# Designing a minibinder against a DUF473 domain-containing protein

Target, a DUF473 domain-containing protein from Euryarchaeota: MECIALTGIFPQVIEELKKGIPRTIELTSAHNVISLTQVTPGSLIFLTTVDCEDVTVGDTGIIAEVISVAITMKHTVESGSGYHIMEREKLAARVKLKFLSKTTIRANVTRCSITEPRIVDVVRPVAYHAG

Starting binder: RSYEEVIQAARKEIRGLANLLQNAHNEIAARVVVKYVVQDLRGKGFSRDEVYQILMYVRKNYSGERLAVLDDLEFVQRVIRRAN

A model of the two together, with the target as the first chain:
């Protein structure tokens, strides 16, 4: 089953999602933001703690349903006072997710690249119903 | 280098940009795609003029509602100027 992958996810985030309560998370890495420009509500996506470039066959993660997604472009004032590092545009994606199942990667479909979403083929879950 | 050489050198990025724009779920997502892909092209050594040629090639040769983001030339030029 092919789906977009979000990579480098903190383990705490994945464990919180596994509890089954829909959660909104914010992602700022370029690869994750690019991938999230390609999903809509109802999409099934894979989440893993493994970094984008390191994803391989047998890596574990979760499948979640996208409930909502929003991409933002905001100018961030990162320095409190006196610093001139403030021209950074903060690009972020916020995505509300509902946990569906655990699974493992069968194959990489796309590589880690800015010009395409990160897509993996995962073992199709036996049950879609969070228990 | 010539226009044709630029397009040939960037053919993967051109196809990727077009696909990303065709599947972007709204105008903000499309603008974010343009920003990241321009940064990627600059990091690969395409000049600002070459990046502009690539974006205009994509606009001319691919279809989709979200490709219209490339008609906002003020936005396009600003993104290119700010990318490295």

The site combines a target helix carrying A30, V33, I34, T37 and Q38, strands carrying I71, M73, E89 and L91, and a loop around I114 to E116. The binder's helix 2 lies across it, with helix 1 and helix 5 nearby. All structures and binding outcomes here are computed, without experimental support. Each design is compared with its parent, the best design so far.

## The rim of the site

The first design changes V to A at position 37 and R to Q at position 82. The valine grazes target I114 and T115, and the arginine grazes target E89. With these replacements, the predicted association seems to deteriorate sharply. Binder A37 brushes only T115, and binder H25 loses its hydrogen bond to the backbone of target L36. Alanine may support helix 2 less well, though such light contacts explain little.

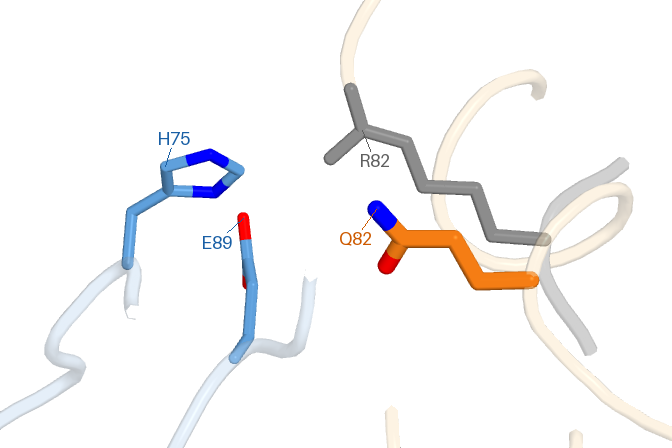
R to Q at binder position 82 beside target H75 and E89, with the old side chain gray, the new one orange and target residues blue. In every panel, a dashed line is a polar contact in that particular model; the text follows the consensus of the predictions, so the two can differ.

Next come H to K at position 25 and K to H at position 35. The histidine hydrogen-bonds to the backbone of target L36 and T37 and rests on T37 and V69, while the lysine lies on target M73 and pairs with E89. Computationally, this binder compares favorably with the parent, and both replacements are carried forward. Binder K25 keeps the backbone bond to T37 and lies along target Q38, V39 and T40. Binder H35 covers M73, E89 and L91, and binder R82 now bonds to target H75 and E87. Broader packing plausibly outweighs the lost salt bridge.

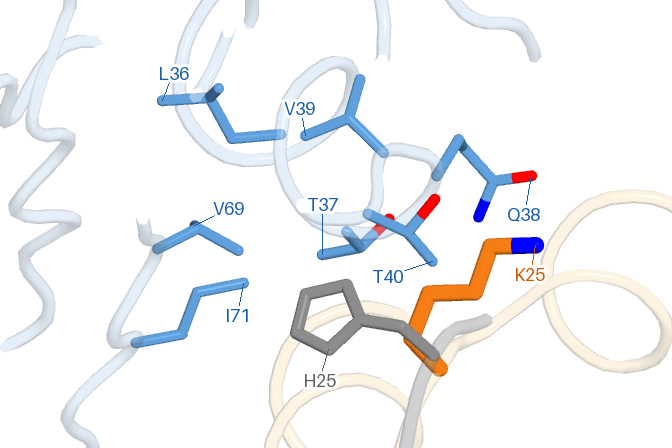
H to K at binder position 25, with target L36 to T40, V69 and I71.

## Helix 1 and the adjoining loop

This design has Q to R at position 8, E to D at position 13 and Q to R at position 22. Of these, only the glutamate steadily touches the target, at T115. The predicted effect on binding is neutral, so the parent stays. Binder D13 still reaches T115 and neither arginine finds a partner, which may explain the tolerance, although binder K25 loses some contacts.

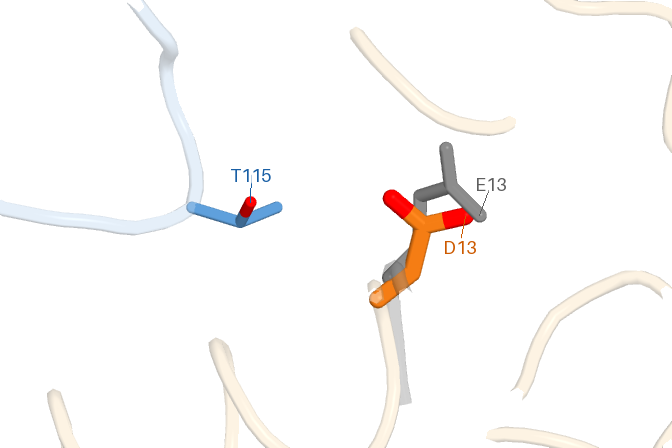
E to D at binder position 13, with target T115.

Another combines L to Q at position 20, A to E at position 24 and V to H at position 37. The leucine sits among target I34, Q38, T115 and E116, the alanine skims target T37 and Q38, and the valine rests on T115. The result is likely a much poorer binder than the parent. Binder E24 hydrogen-bonds to Q38 and binder H37 to the T115 backbone, but binder Q20 hardly touches its surroundings. The new polar bonds probably cannot repay the lost hydrophobic packing.

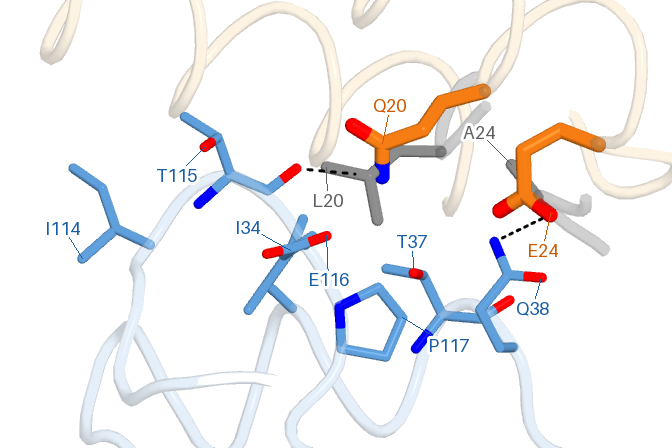
L to Q at binder position 20 and A to E at position 24, with target I34, T37, Q38 and I114 to P117.

L to Y at position 20 comes with H to G at position 35, changing the leucine beside target I34 and the histidine over target M73, E89 and L91. The modelled grip loosens greatly. No reliable pose emerges. Tyrosine may be too large for the leucine's niche, while glycine removes a side chain and tends to destabilize helices.

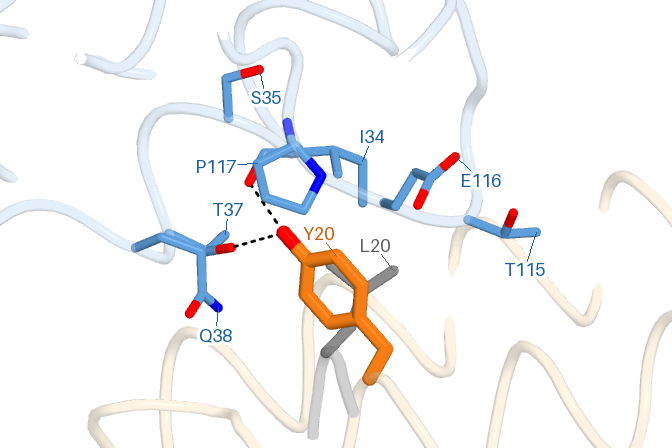
L to Y at binder position 20, with target I34, S35, T37, Q38 and T115 to P117.

## Helix 2 and its neighbors

A to H at position 24 is paired with V to I at position 32. The alanine lightly touches target T37 and Q38, and the valine sits against target I71 and M73. The predicted association seems to worsen severely. The binder has no dependable placement, perhaps because one of the larger side chains crowds a close fit.

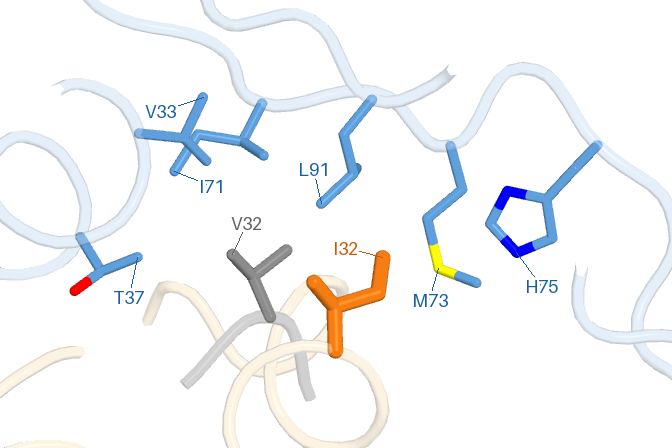
V to I at binder position 32, with target V33, T37, I71, M73, H75 and L91.

The next design makes L to A at position 20, nestled by target I34 and Q38, and A to F at position 29, which faces target T37. Computationally, it binds far less favorably than the parent. The pose shifts: binder A20 keeps only target T115, binder F29 reaches T37 and E116, and binder K25 loses its backbone bond. A cavity at one position and extra bulk at the other probably reseat the binder.

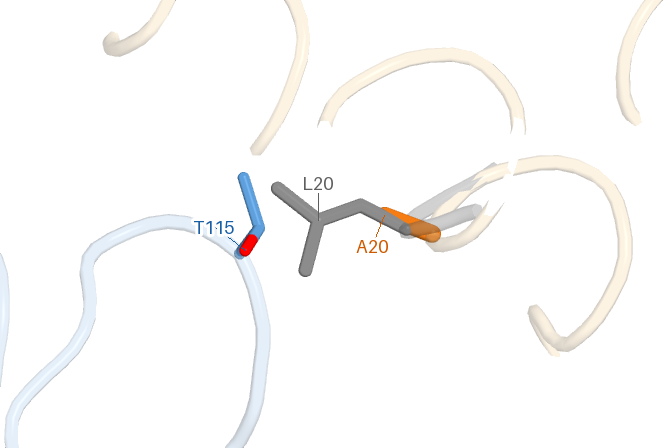
L to A at binder position 20 beside target T115, with the old binder overlaid on the new pose.

N to D at position 23 accompanies F to I at position 75, in helix 5. The asparagine grazes target T37 and Q38, and the phenylalanine leans on target M73. The predicted effect is unfavorable. Binder D23 makes the same faint contacts, but binder I75 has no steady partner, suggesting that isoleucine lacks the ring's reach to the methionine.

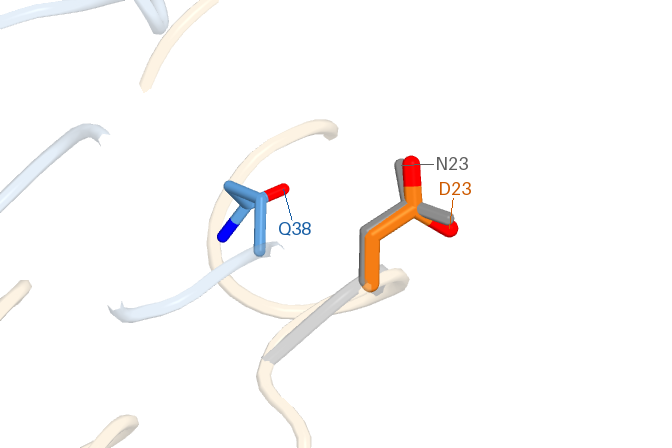
N to D at binder position 23, with target Q38.

Then come R to L at position 31, which just brushes target M73, and V to I at position 33, which rests on target T37. This binder is likely on par with the parent, which is retained. Binder L31 settles onto M73 and binder I33 stays on T37, while binder K25 loses contacts. Gains and losses may cancel.

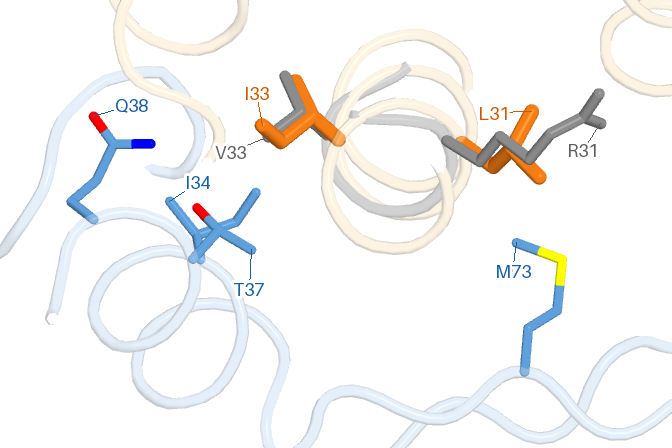
V to I at binder position 33 and R to L at position 31, with target I34, T37, Q38 and M73.

This design carries N to H at position 23, A to I at position 29 and Y to M at position 36. The first two positions border target T37, and the tyrosine covers target A30, V33, I34 and L91. The computed grip slackens drastically. The model finds no trustworthy pose. Branched isoleucine may not fit against T37, though the other replacements could contribute.

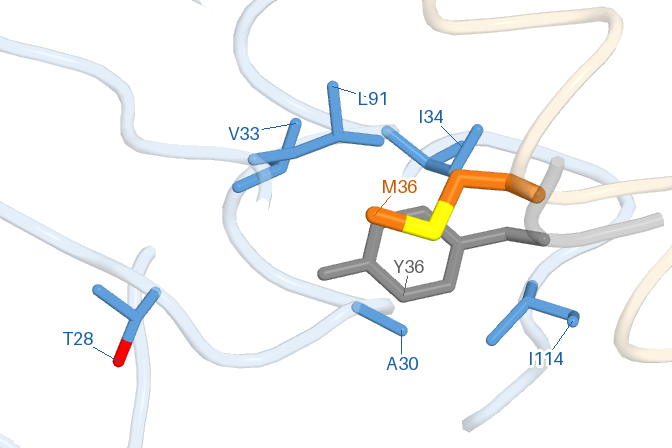
Y to M at binder position 36, with target T28, A30, V33, I34, L91 and I114.

N to D at position 23 returns, with A to L at position 29 and R to V at position 78. The asparagine and alanine adjoin target T37, and the arginine grazes target E89. The modelled association seems to weaken greatly. The pose is again uncertain, consistent with too little room at position 29, although a positive charge near E89 is also gone.

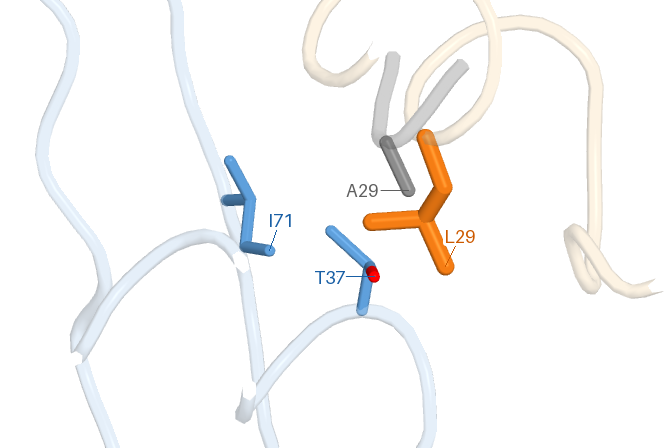
A to L at binder position 29, with target T37 and I71.

Another design has K to L at position 25, Y to L at position 36 and D to E at position 40. The lysine runs along target T37 to T40, the tyrosine covers the hydrophobic patch around target I34, and the aspartate touches target I114. Computationally, it binds comparably to the parent, which stays. Binder L25 keeps the backbone bond and meets target T40 and V69, while binder L36 and E40 keep their predecessors' partners. Leucine apparently supplies enough nonpolar surface to stand in for tyrosine.

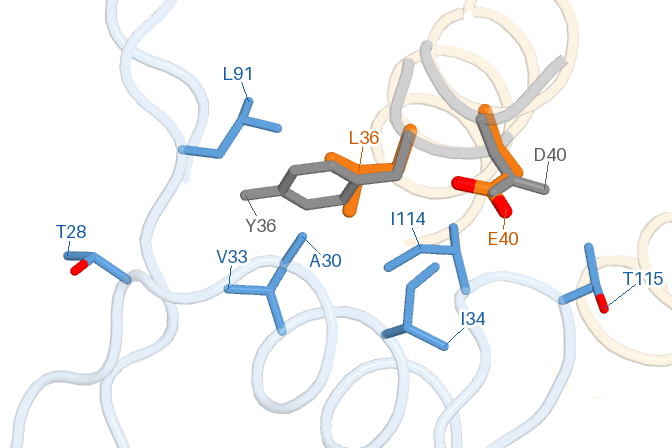
Y to L at binder position 36 and D to E at position 40, with target T28, A30, V33, I34, L91, I114 and T115.

## Around helix 5 and the acidic strand

E to D at position 13 now joins V to A at position 38 and R to L at position 82. The glutamate touches target T115, the valine has no steady target contact, and the arginine hydrogen-bonds to target H75 and forms salt bridges with E87 and E89. The predicted effect is favorable, and this design becomes the parent. Binder D13 only grazes T115, and binder A38 stays clear. Binder L82 lies against E87 and E89, while binder R78 takes up the E89 salt bridge and rests on H75. This exchange may add packing while preserving charge pairing, but no replacement is tested alone.

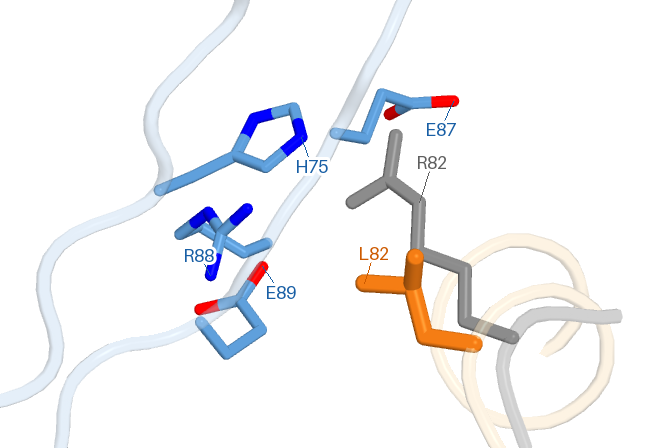
R to L at binder position 82, with target H75, E87, R88 and E89.

Next are N to L at position 23 and A to L at position 29, both beside target T37, with R to K at position 81, whose arginine pairs with target E87. This is likely a far poorer binder than the parent. No pose is predicted with confidence. Lysine conserves the charge, so crowding at position 29 is the more natural suspect.

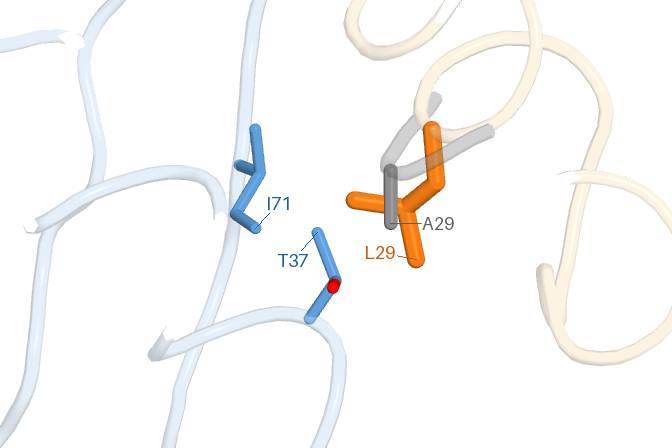
A to L at binder position 29, with target T37 and I71.

R to T at position 31, skimming target M73, comes with R to H at position 78, which rests on target H75 and pairs with E89. The predicted grip loosens markedly. Binder T31 meets M73, but binder V32 and H35 lose it, and binder H78 offers E89 only a hydrogen bond. A shorter, mostly neutral histidine probably anchors this edge less well.

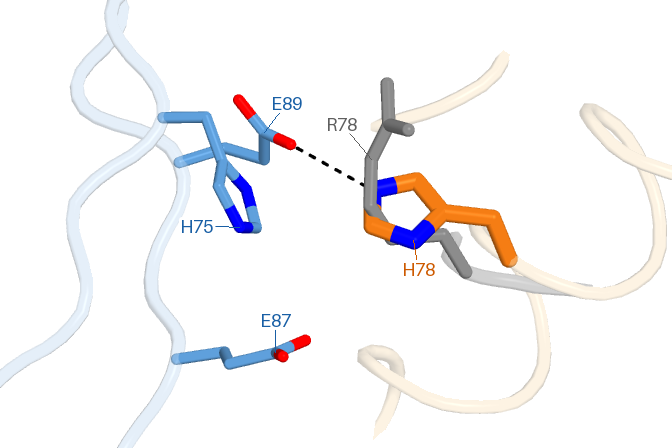
R to H at binder position 78, with target H75, E87 and E89.

D to S at position 40, against target I114, is combined with R to S at position 78, the partner of target H75 and E89. The computed association seems to deteriorate steeply. Binder S40 keeps I114, but binder S78 scarcely reaches E89, and binder H35 and F75 lose M73. Losing the salt bridge may unsettle the neighboring packing.

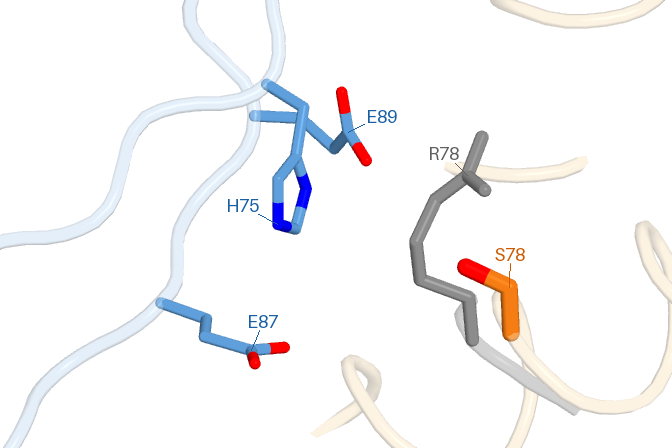
R to S at binder position 78, with target H75, E87 and E89.

## What the target wants

The best design has D13, K25, H35, A38 and L82 as its replacements, and is predicted to bind far better than the starting binder: RSYEEVIQAARKDIRGLANLLQNAKNEIAARVVVHYVAQDLRGKGFSRDEVYQILMYVRKNYSGERLAVLDDLEFVQRVIRLAN

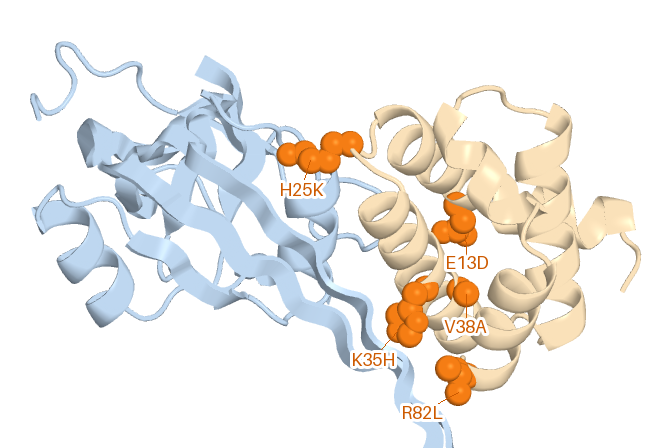
The final complex, with the target pale blue, the binder pale orange and the changed side chains as orange spheres.

Because replacements come in groups, preferences at single positions are inferences. The predictions favor a hydrophobic center, with binder L20 beside target I34 and Q38, a small alanine at position 29 against target T37, and binder I28, V32, H35 and F75 over target I71, M73 and L91. Binder V37 rests on target T115, and position 36 accepts tyrosine or leucine on the patch around target I34. Position 25 bonds to target T37 through its backbone and tolerates different side chains. At the acidic edge, the predictions favor binder R78 and R81 pairing with target E89 and E87, with binder L82 alongside.

They argue against enlarging position 29, shortening R78 or F75, and exchanging L20 or V37 for smaller, polar or aromatic residues.